# Sequential edits to a minibinder against a putative thymidylate kinase

The target was the putative thymidylate kinase of *Aeropyrum pernix*.

Target sequence: MRIVALEGIDGSGVSTHSRLLHARLAGAGVKSCLWKEPTEGPVGRLIRGFLRSTEGVDSDLMALLFAADRLWGLRLGVVERCGGSPEVLVVDRYKYSSLAYQGVGSGLEWVDAVNRKAPEAEILVYIDVPTEVALRRITARERREVFETPEFLERVKSMYEEVLRLARARGVKVIRVEGVRGGVERGIEDVQGEIAERVFEALGLARA

Starting binder: MTAEEEKVGNPQYQAAFFHELAKHPGSPSLRRTGERNAAVLKRMADRGNEEARDLYHALRRLLAR

Here is the predicted structure of the unmutated complex.
């Protein structure tokens, strides 16, 4: 099973591009499964329960629960929910999201340590979108009156840069795809076209 | 699917943001972000999304501090 993880800050289009990449792989005859964390398994349900109460705001606790849910998915959940072991697992946020998001509150080194038993992705697609662009997408166009830097998303985006460095050092094929080029936001089809081309090439599927 | 829907589907963001807001309840930046997030969650809840409704109420409790 080959893991292709898609990552980015909120508003960068991770879920959209994960779905589109899975569809392209399936359309090319690859046994592909679209996987999303946290899972719909028992640990994933517990995580969602904590988020609905203030008890779930502890970064260390949540980092441990995300790590546990991730191992449940890889050891049990994928085979159960994908109808066996796929050739390619397209993961809509993987361990690198935990490192980036929970690293802000719990520290990168510790979150990385609790995730050491989760295998590295073969390919990490990072969708690189400026925080102000991501914020506009999240807030549904109210940015005209707001010019402040979104401090929290900036911290997460900065943490993602350290996460990418660690992943590269571990031999992960990191594919950075810009969401904005020359000051202009790229359309979904343009970004997905680059993702698919570079992922297919990295998987050895480029002539399809 | 909109950027709003992608955000609600990212529990790691919600966990990290709730932690930061709870830890720094007086932060004007975190509170402004919290109010924007609450507006998004409320719109989704008004469309019948039960998970968004629950998250909205949790976030409102944090913002009330």
């Amino acid at each position: 099973m080959r893991i292709v993880a898609l990552e980015g800050i909120d508003g960068s289009g991770v879920s959209t591009h994960s779905r589109l990449l899975h569809a392209r792989l399936a359309g090319a005859g690859v046994k592909s499964c679209l996987w999303k964390e946290p899972t719909e398994g028992p640990v994933g349900r517990l995580i969602r329960g904590f988020l609905r109460s203030t008890e779930g705001v502890d970064s260390d606790l949540m980092a441990l629960l995300f790590a546990a849910d991730r191992l449940w998915g890889l050891r049990l959940g994928v085979v159960e929910r994908c109808g066996g072991s796929p050739e390619v697992l397209v993961v809509d946020r993987y361990k690198y999201s935990s490192l980036a998001y929970q690293g802000v509150g719990s520290g990168l080194e510790w979150v990385d340590a609790v995730n050491r038993k989760a295998p590295e992705a073969e390919i990490l697609v990072y969708i690189d979108v400026p925080t102000e662009v991501a914020l506009r997408r999240i807030t549904a166009r109210e940015r005209r009156e707001v010019f402040e830097t979104p401090e929290f998303l900036e911290r997460v985006k900065s943490m993602y840069e350290e996460v990418l460095r660690l992943a590269r050092a571990r031999g992960v094929k990191v594919i950075r795809v810009e969401g904005v080029r020359g000051g202009v936001e790229r359309g979904i089809e343009d970004v997905q076209g680059e993702i698919a081309e570079r992922v297919f090439e990295a998987l050895g599927l480029a002539r399809a | 699917m909109t950027a709003e829907e992608e955000k609600v589907g990212n529990p790691q963001y919600q966990a990290a943001f709730f932690h930061e807001l709870a830890k720094h309840p007086g932060s004007p930046s975190l509170r402004r972000t919290g109010e924007r997030n609450a507006a998004v969650l409320k719109r989704m809840a008004d469309r019948g999304n039960e998970e968004a409704r629950d998250l909205y109420h949790a976030l409102r409790r944090l913002l009330a501090r």

All structures and binding outcomes below were computed, and none was measured.

## 1. Asn10Glu/Pro11Val/Gln12Leu/His19Glu

In the starting binder, the first parent, Asn10 hydrogen-bonded to target Asp10, and Pro11 rested against target Pro38, Leu51 and Phe66. Gln12 sat in a target pocket including Phe66, Ser98 and Tyr101, while His19 bonded to the target backbone at Val57 and Ser59.

The edits left a much weaker predicted binder. It could not be placed reliably, so no contacts explained the loss, although Glu10 may have been repelled by target Asp10.

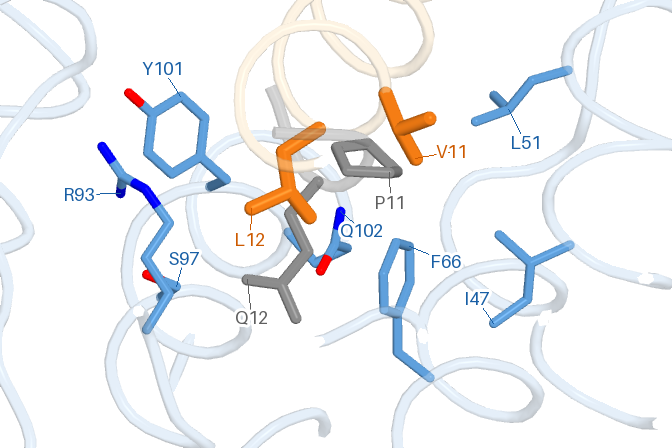
Gln12Leu and Pro11Val near target Leu51, Phe66 and Tyr101, with old side chains gray, new ones orange and target residues blue. Dashes in these pictures mark polar contacts in a single prediction; only those that persist from model to model count as bonds in the text.

## 2. Gln12Phe/Tyr13Phe/Arg36Tyr

On binder helix 2, Gln12 hydrogen-bonded to target Ser98, and Tyr13 lay against target Asp10, Tyr101, Phe152 and Leu153. On helix 3, Arg36 formed a salt bridge with target Glu148.

According to the model, these edits likely enhanced binding, and the variant became the parent. Phe12 kept the backbone hydrogen bond to target Gln102 and extended its pocket contacts to Glu37 and Arg93. Phe13 retained the tyrosine's neighbours, and Tyr36 met target Thr139 and Phe147. A phenyl ring plausibly suited a pocket lined by target Phe66 and Tyr101, though its contribution was not isolated.

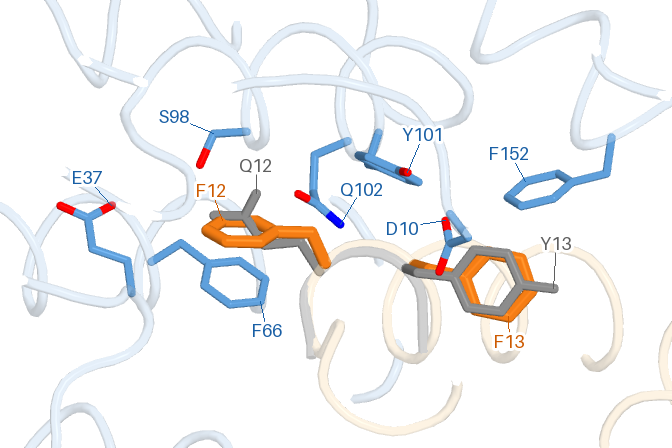
Gln12Phe and Tyr13Phe among target Phe66, Tyr101 and Phe152.

## 3. Lys7Leu/Gln14His/Ala16Gly/Glu20Gln

Lys7, on binder helix 1, bonded to the target backbone at Arg137 and Ile138. On helix 2, Gln14 touched target Leu51, Ala16 touched target Tyr101 and Phe152, and Glu20 paired with target Arg155.

The edits produced much tighter predicted binding and were all carried forward. Leu7 contacted target Asp10, His14 stayed on target Leu51, and Gln20 hydrogen-bonded to target Arg155. Gly16 only grazed the surface, while binder Gly9 gained a backbone hydrogen bond to target Lys36. Removing the methyl group at position 16 may have let the helix settle better, but any of the edits could have contributed.

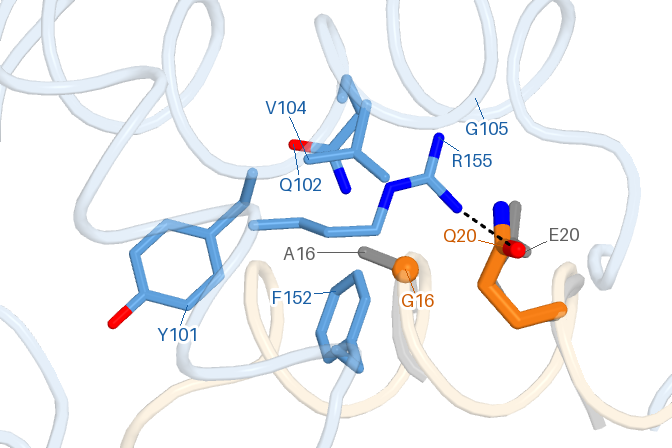
Glu20Gln and Ala16Gly beside target Tyr101, Phe152 and Arg155.

## 4. Asn10Lys/Phe12Ser/Arg61Ser

Asn10, in the binder loop before helix 2, hydrogen-bonded to target Asp10 and Tyr101. Phe12 filled the pocket, and Arg61 on helix 4 bonded to the backbone of target Arg52.

This combination was predicted to hinder binding severely, and no dependable pose emerged. Serine probably left the pocket underfilled, and lysine would have brought a positive charge near target Arg93.

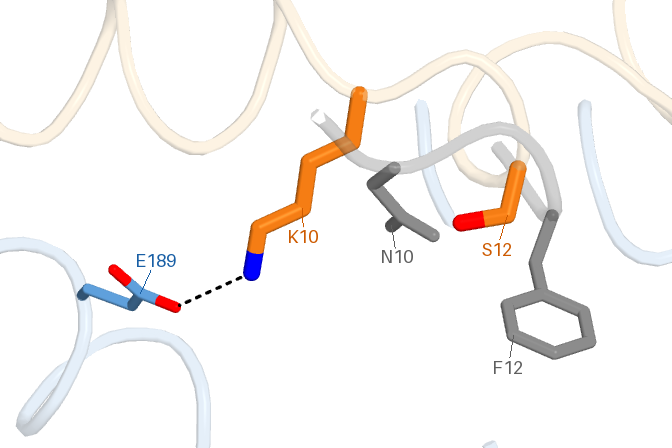
Phe12Ser and Asn10Lys with target Glu189, the parent overlaid on the new pose.

## 5. Gly9Ser/Phe12Trp/Gly16Phe

Binder Gly9 bonded through its backbone to target Lys36, Phe12 occupied the pocket, and Gly16 lightly touched target Tyr101, Gln102 and Phe152.

Judged against the parent, the variant's modelled hold was far looser. Its placement was uncertain, but every edit added bulk close to the target, making crowding a plausible cause.

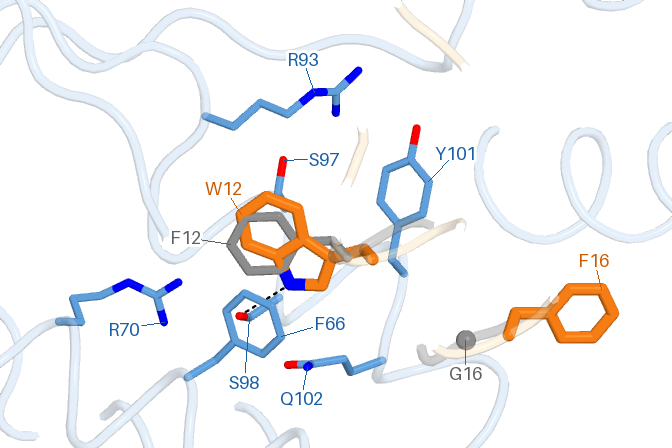
Phe12Trp and Gly16Phe with target Phe66, Arg93 and Tyr101.

## 6. Met1Tyr/Ser29Val/Thr33Trp/Arg65Asn

At the binder's ends, Met1 contacted target Ser15 and Arg65 brushed target Thr54. On helix 3, Ser29 grazed target Glu151 and Thr33 rested on target Pro150.

Relative to the parent, the edits made the computed interaction much weaker. Tyr1 hydrogen-bonded to target His17, and Trp33 spread across a target patch including Leu135, Ile138 and Phe147. However, binder Glu6 lost its bond to the backbone of target Thr16, suggesting that the large rings gained contact at the cost of disturbing helix 1.

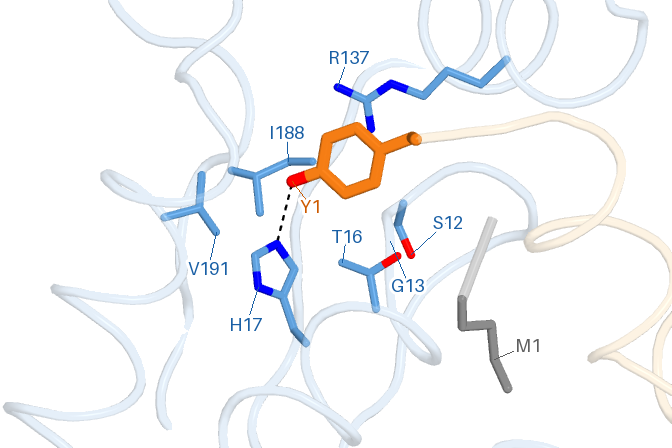
Met1Tyr near target Thr16, His17 and Arg137, the parent overlaid on the new pose.

## 7. Phe12Thr/Arg32Leu/Tyr36Glu

Binder Phe12 lay against target Phe66 and Tyr101, Tyr36 touched target Phe147, and Arg32 had no persistent partner.

The edits left a far weaker binder in the prediction, with no well-defined pose. A short, branched threonine probably could not replace the ring in the pocket.

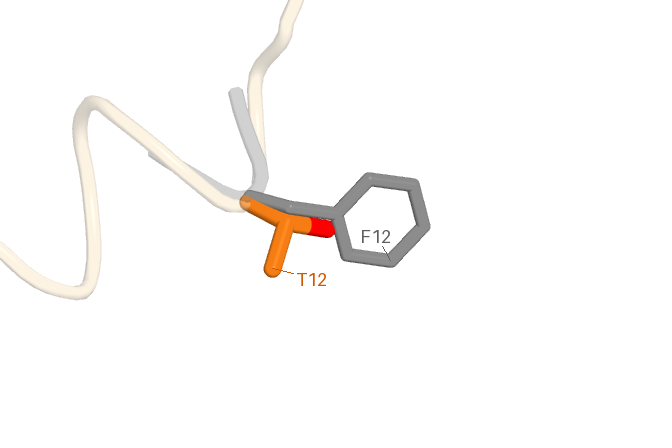
Phe12Thr with the parent overlaid on the new pose and no target residue near enough to draw.

## 8. Thr33Gln/Tyr36Arg/Val40Phe/Glu51Thr

Along binder helix 3, Thr33, Tyr36 and Val40 touched target Pro150, Phe147 and Ile138, respectively. Glu51 on helix 4 formed a salt bridge with target Arg48.

The model indicated that the edits likely diminished binding. Gln33 added hydrogen bonds to the target backbone at Glu151 and Phe152, while Arg36 and Phe40 kept the old partners. Losing the salt bridge, and the contacts of binder His14 and Phe18 with target Leu51, may have outweighed the gains.

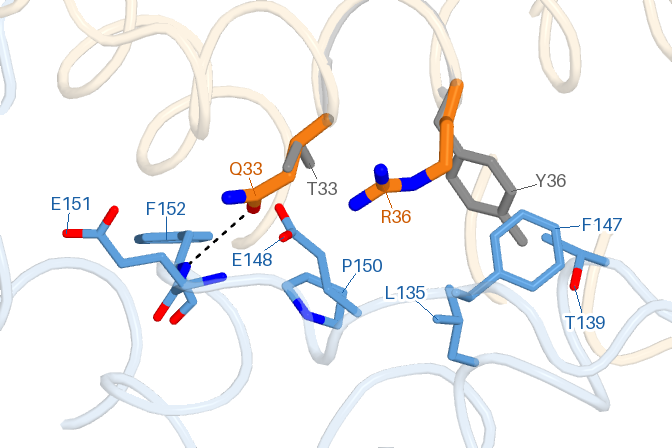
Thr33Gln and Tyr36Arg near target Phe147, Pro150 and Glu151.

## 9. Gly9Ser/Phe12Trp/Tyr36Arg/Val40Phe

Binder Gly9 bonded to target Lys36 and Phe12 sat in the pocket, while Tyr36 and Val40 met target Phe147 and Ile138.

These edits produced much weaker predicted binding. Trp12 entered the pocket and hydrogen-bonded to target Ser98, but Ser9 lost the backbone bond, Phe40 made little contact, and Arg36 approached the like-charged target Arg141. Variant 8 shared Tyr36Arg/Val40Phe and suffered less, which tentatively implicated Ser9 or Trp12.

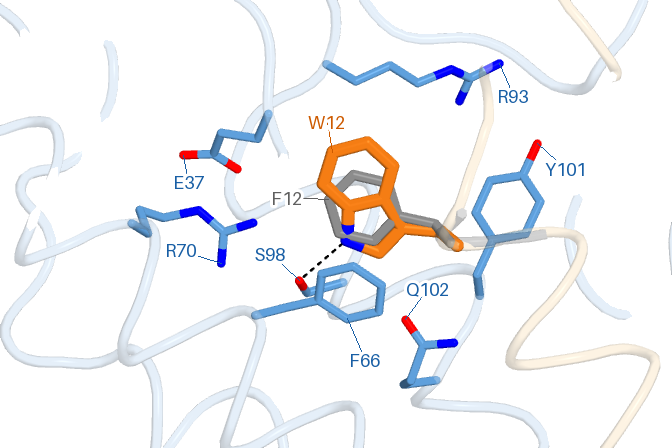
Phe12Trp among target Phe66, Ser98 and Tyr101.

## 10. Met1Asn/Glu6Gln/Leu7Tyr/Gly9Ser

Binder Glu6 hydrogen-bonded to the target backbone at Gly13 and Thr16. Met1, Leu7 and Gly9 contacted target Ser15, Asp10 and Lys36, respectively.

For this binder, the edits greatly hindered modelled binding. Tyr7 reached target Ile138, but Ser9 had no lasting contact. Gln6 still bonded to the side chain of target Thr16 but lost the backbone bonds. A carboxylate probably suited those backbone NH groups better than a neutral amide did.

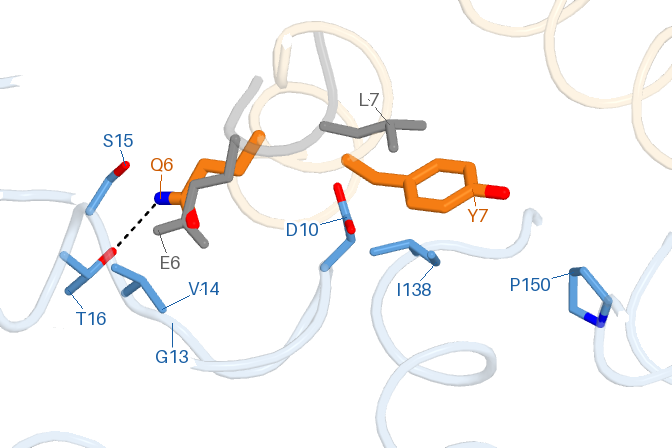
Glu6Gln and Leu7Tyr near target Asp10, Gly13, Thr16 and Ile138.

## 11. Glu6Thr/Phe12His/Leu62Tyr

Binder Glu6 held target Gly13 and Thr16, Phe12 filled the pocket, and Leu62 on helix 4 skimmed target Thr54 and Val57.

Compared with the parent, the predicted hold was far looser, and the pose shifted. Thr6 lay against target Asp10 and Ile138 instead, and Tyr62 bonded to the backbone of target Val57. His12 bonded to target Ser98 but no longer reached target Glu37 or Arg93. The new hydrogen bonds apparently did not offset the lost carboxylate and phenyl contacts.

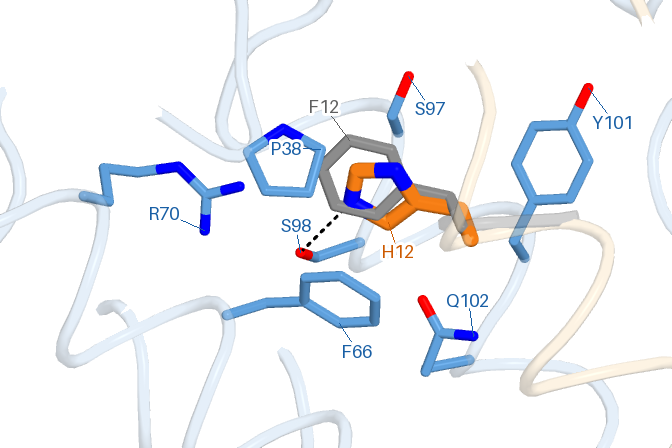
Phe12His among target Phe66, Ser98 and Tyr101.

## 12. Pro11Ala/Lys23Gln/Ser29Asp/His57Arg

Pro11, at the start of binder helix 2, touched target Pro38, Leu51 and Phe66. Ser29 grazed target Glu151, while Lys23 and His57 had no consistent target contact.

The edits made the predicted interaction stronger, and this variant became the parent. Ala11 still touched target Pro38 and Phe66, and Gln23 and Arg57 remained unengaged. Asp29 hydrogen-bonded to the backbone of target Glu151, which may have helped despite their like charges. The contacts did not clearly identify the cause.

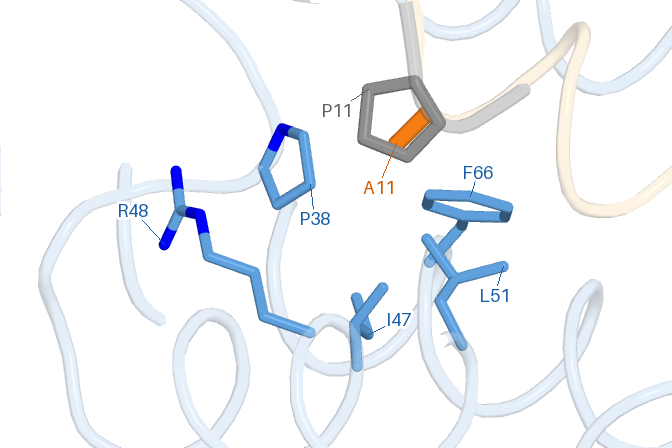
Pro11Ala beside target Pro38, Leu51 and Phe66.

## 13. Ala3Glu/Phe12Thr/Tyr36Ser/Glu51Gln

Binder Ala3 rested on target Arg137, and Phe12 occupied the pocket. Tyr36 brushed target Thr139 and Phe147, and Glu51 brushed target Arg48.

According to the model, the edits likely reduced binding sharply. As in variant 7, which also carried Thr12, no reliable pose was found, again consistent with an underfilled pocket.

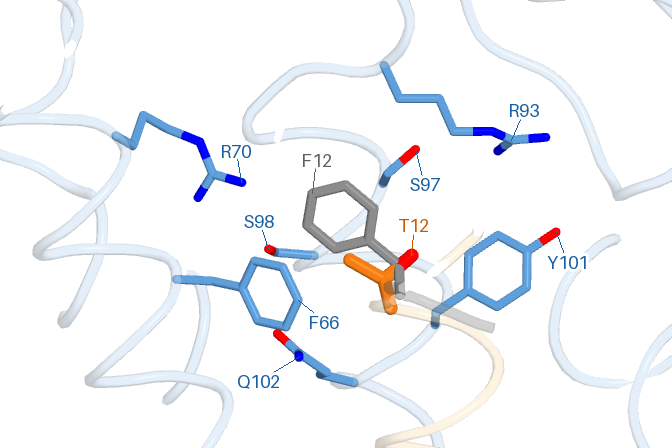
Phe12Thr with target Phe66, Ser98 and Tyr101.

## 14. Leu7Arg/Gly9Leu/Ala11Pro/Phe13Tyr

Binder Leu7 touched target Asp10, and Gly9 bonded to target Lys36. Ala11 met target Pro38 and Phe66, while Phe13 met target Asp10, Tyr101 and Phe152.

The result was much weaker computed binding. Pro11 and Tyr13 kept those partners, and Arg7 gained a salt bridge to target Glu148. Leu9, however, lost the backbone bond, and binder Glu6 lost close contact with target Gly13 and Ser15. A side chain at position 9 may have unseated helix 1.

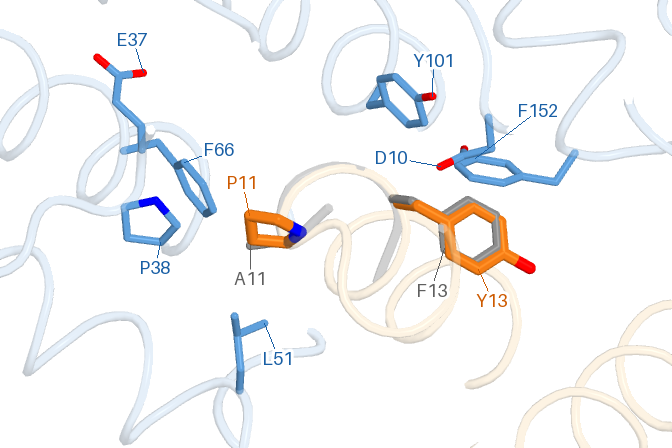
Phe13Tyr and Ala11Pro near target Pro38, Phe66, Tyr101 and Phe152.

## 15. Ala11Pro/Phe13Tyr/Asp29Ser/Tyr36His

Binder Ala11 and Phe13 flanked the pocket at target Phe66 and Tyr101. Asp29 bonded to the backbone of target Glu151, and Tyr36 skimmed target Thr139 and Phe147.

The edits were predicted to hinder binding. Pro11 and Tyr13 added contacts with target Leu51 and Leu153, and His36 only grazed target Glu145. Ser29 lost the backbone bond, a possible cause. The milder decline than in variant 14 suggested that Arg7 or Leu9 had been costly there.

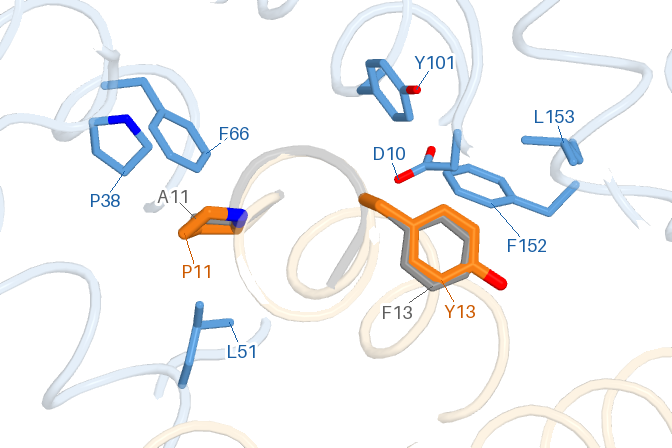
Phe13Tyr and Ala11Pro near target Leu51, Phe66, Tyr101 and Leu153.

## 16. Asn10Glu/Arg32His/Tyr36Met/Arg61Tyr

Binder Asn10 hydrogen-bonded to target Asp10 and Tyr101, and Arg32 paired with target Glu148. Tyr36 made only glancing contact, and Arg61 bonded to the backbone of target Arg52.

Against the parent, the expected hold was far looser, and the binder could not be positioned with confidence. As in variant 1, repulsion between Glu10 and target Asp10 was plausible, though losing the arginines could also have mattered.

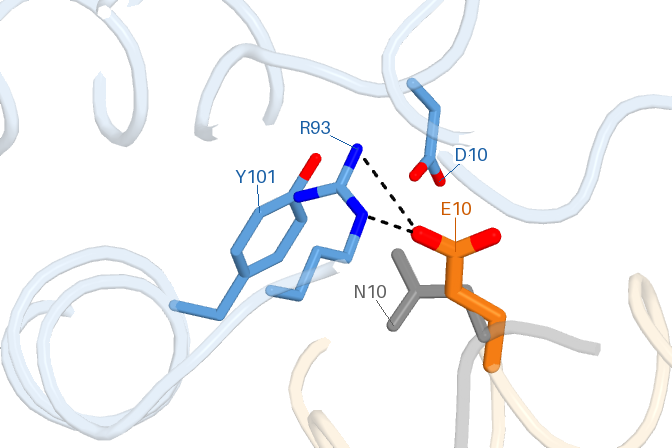
Asn10Glu with target Asp10, Arg93 and Tyr101.

## 17. Gly9Asp/Asp29Ser/Tyr36Arg/Ala64Ser

Binder Gly9 and Asp29 hydrogen-bonded to target Lys36 and Glu151, respectively. Tyr36 brushed target Thr139 and Phe147, and Ala64 on helix 4 had no regular partner.

Relative to the parent, the edits made the modelled interaction weaker. Arg36 bonded to the backbone of target Glu148, and Ser64 stayed unengaged. Asp9 still touched target Lys36, but the hydrogen bonds from binder positions 9, 29 and 61 disappeared, which probably contributed to the decline.

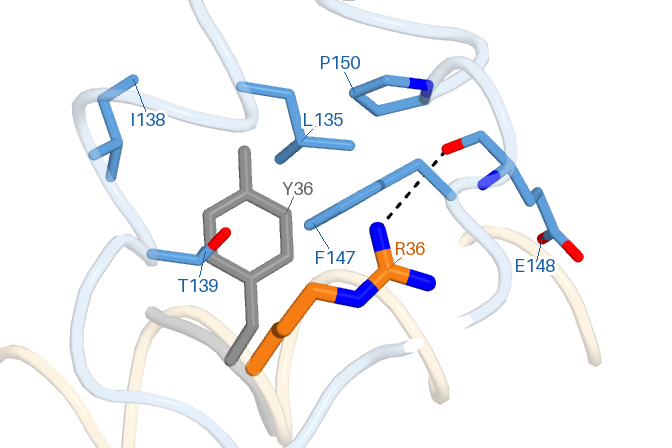
Tyr36Arg near target Thr139, Phe147 and Glu148.

## Overall design and target preferences

Variant 12 was the best design, with far stronger predicted binding than the start and a confidently modelled interface. It combined the edits of variants 2, 3 and 12.

Final binder: MTAEEELVGNAFFHAGFFHQLAQHPGSPDLRRTGEYNAAVLKRMADRGNEEARDLYRALRRLLAR

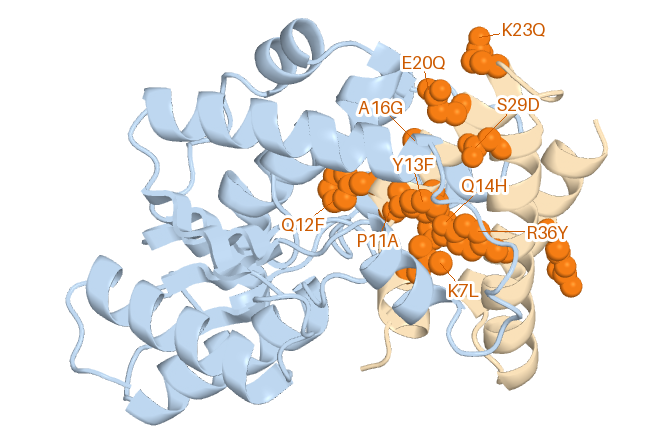
The final complex, with the target pale blue, the binder pale orange and side chains that differ from the start as orange spheres.

The predictions favored an interface centred on binder helix 2, with Phe12 in the pocket lined by target Phe66 and Tyr101. Around it, binder Phe13 and Phe17 covered target Phe152, Phe18 covered target Leu51 and Val57, and positions 11, 15 and 16 were small.

Favored polar contacts surrounded this core: an acidic Glu6 at target Thr16, the Gly9 backbone at target Lys36, and a neutral Asn10 at target Asp10 and Tyr101. Farther out, binder His19, Gln20, Asp29 and Arg32 engaged target Ser59, Arg155, Glu151 and Glu148, respectively, while binder Asp54 and Arg61 held target Arg52.

The predictions disfavored variants that replaced binder Phe12, Gly9 or Glu6, or put either charge at position 10, even when new contacts formed elsewhere. Because edits were always made in groups, each single-position preference remains an inference.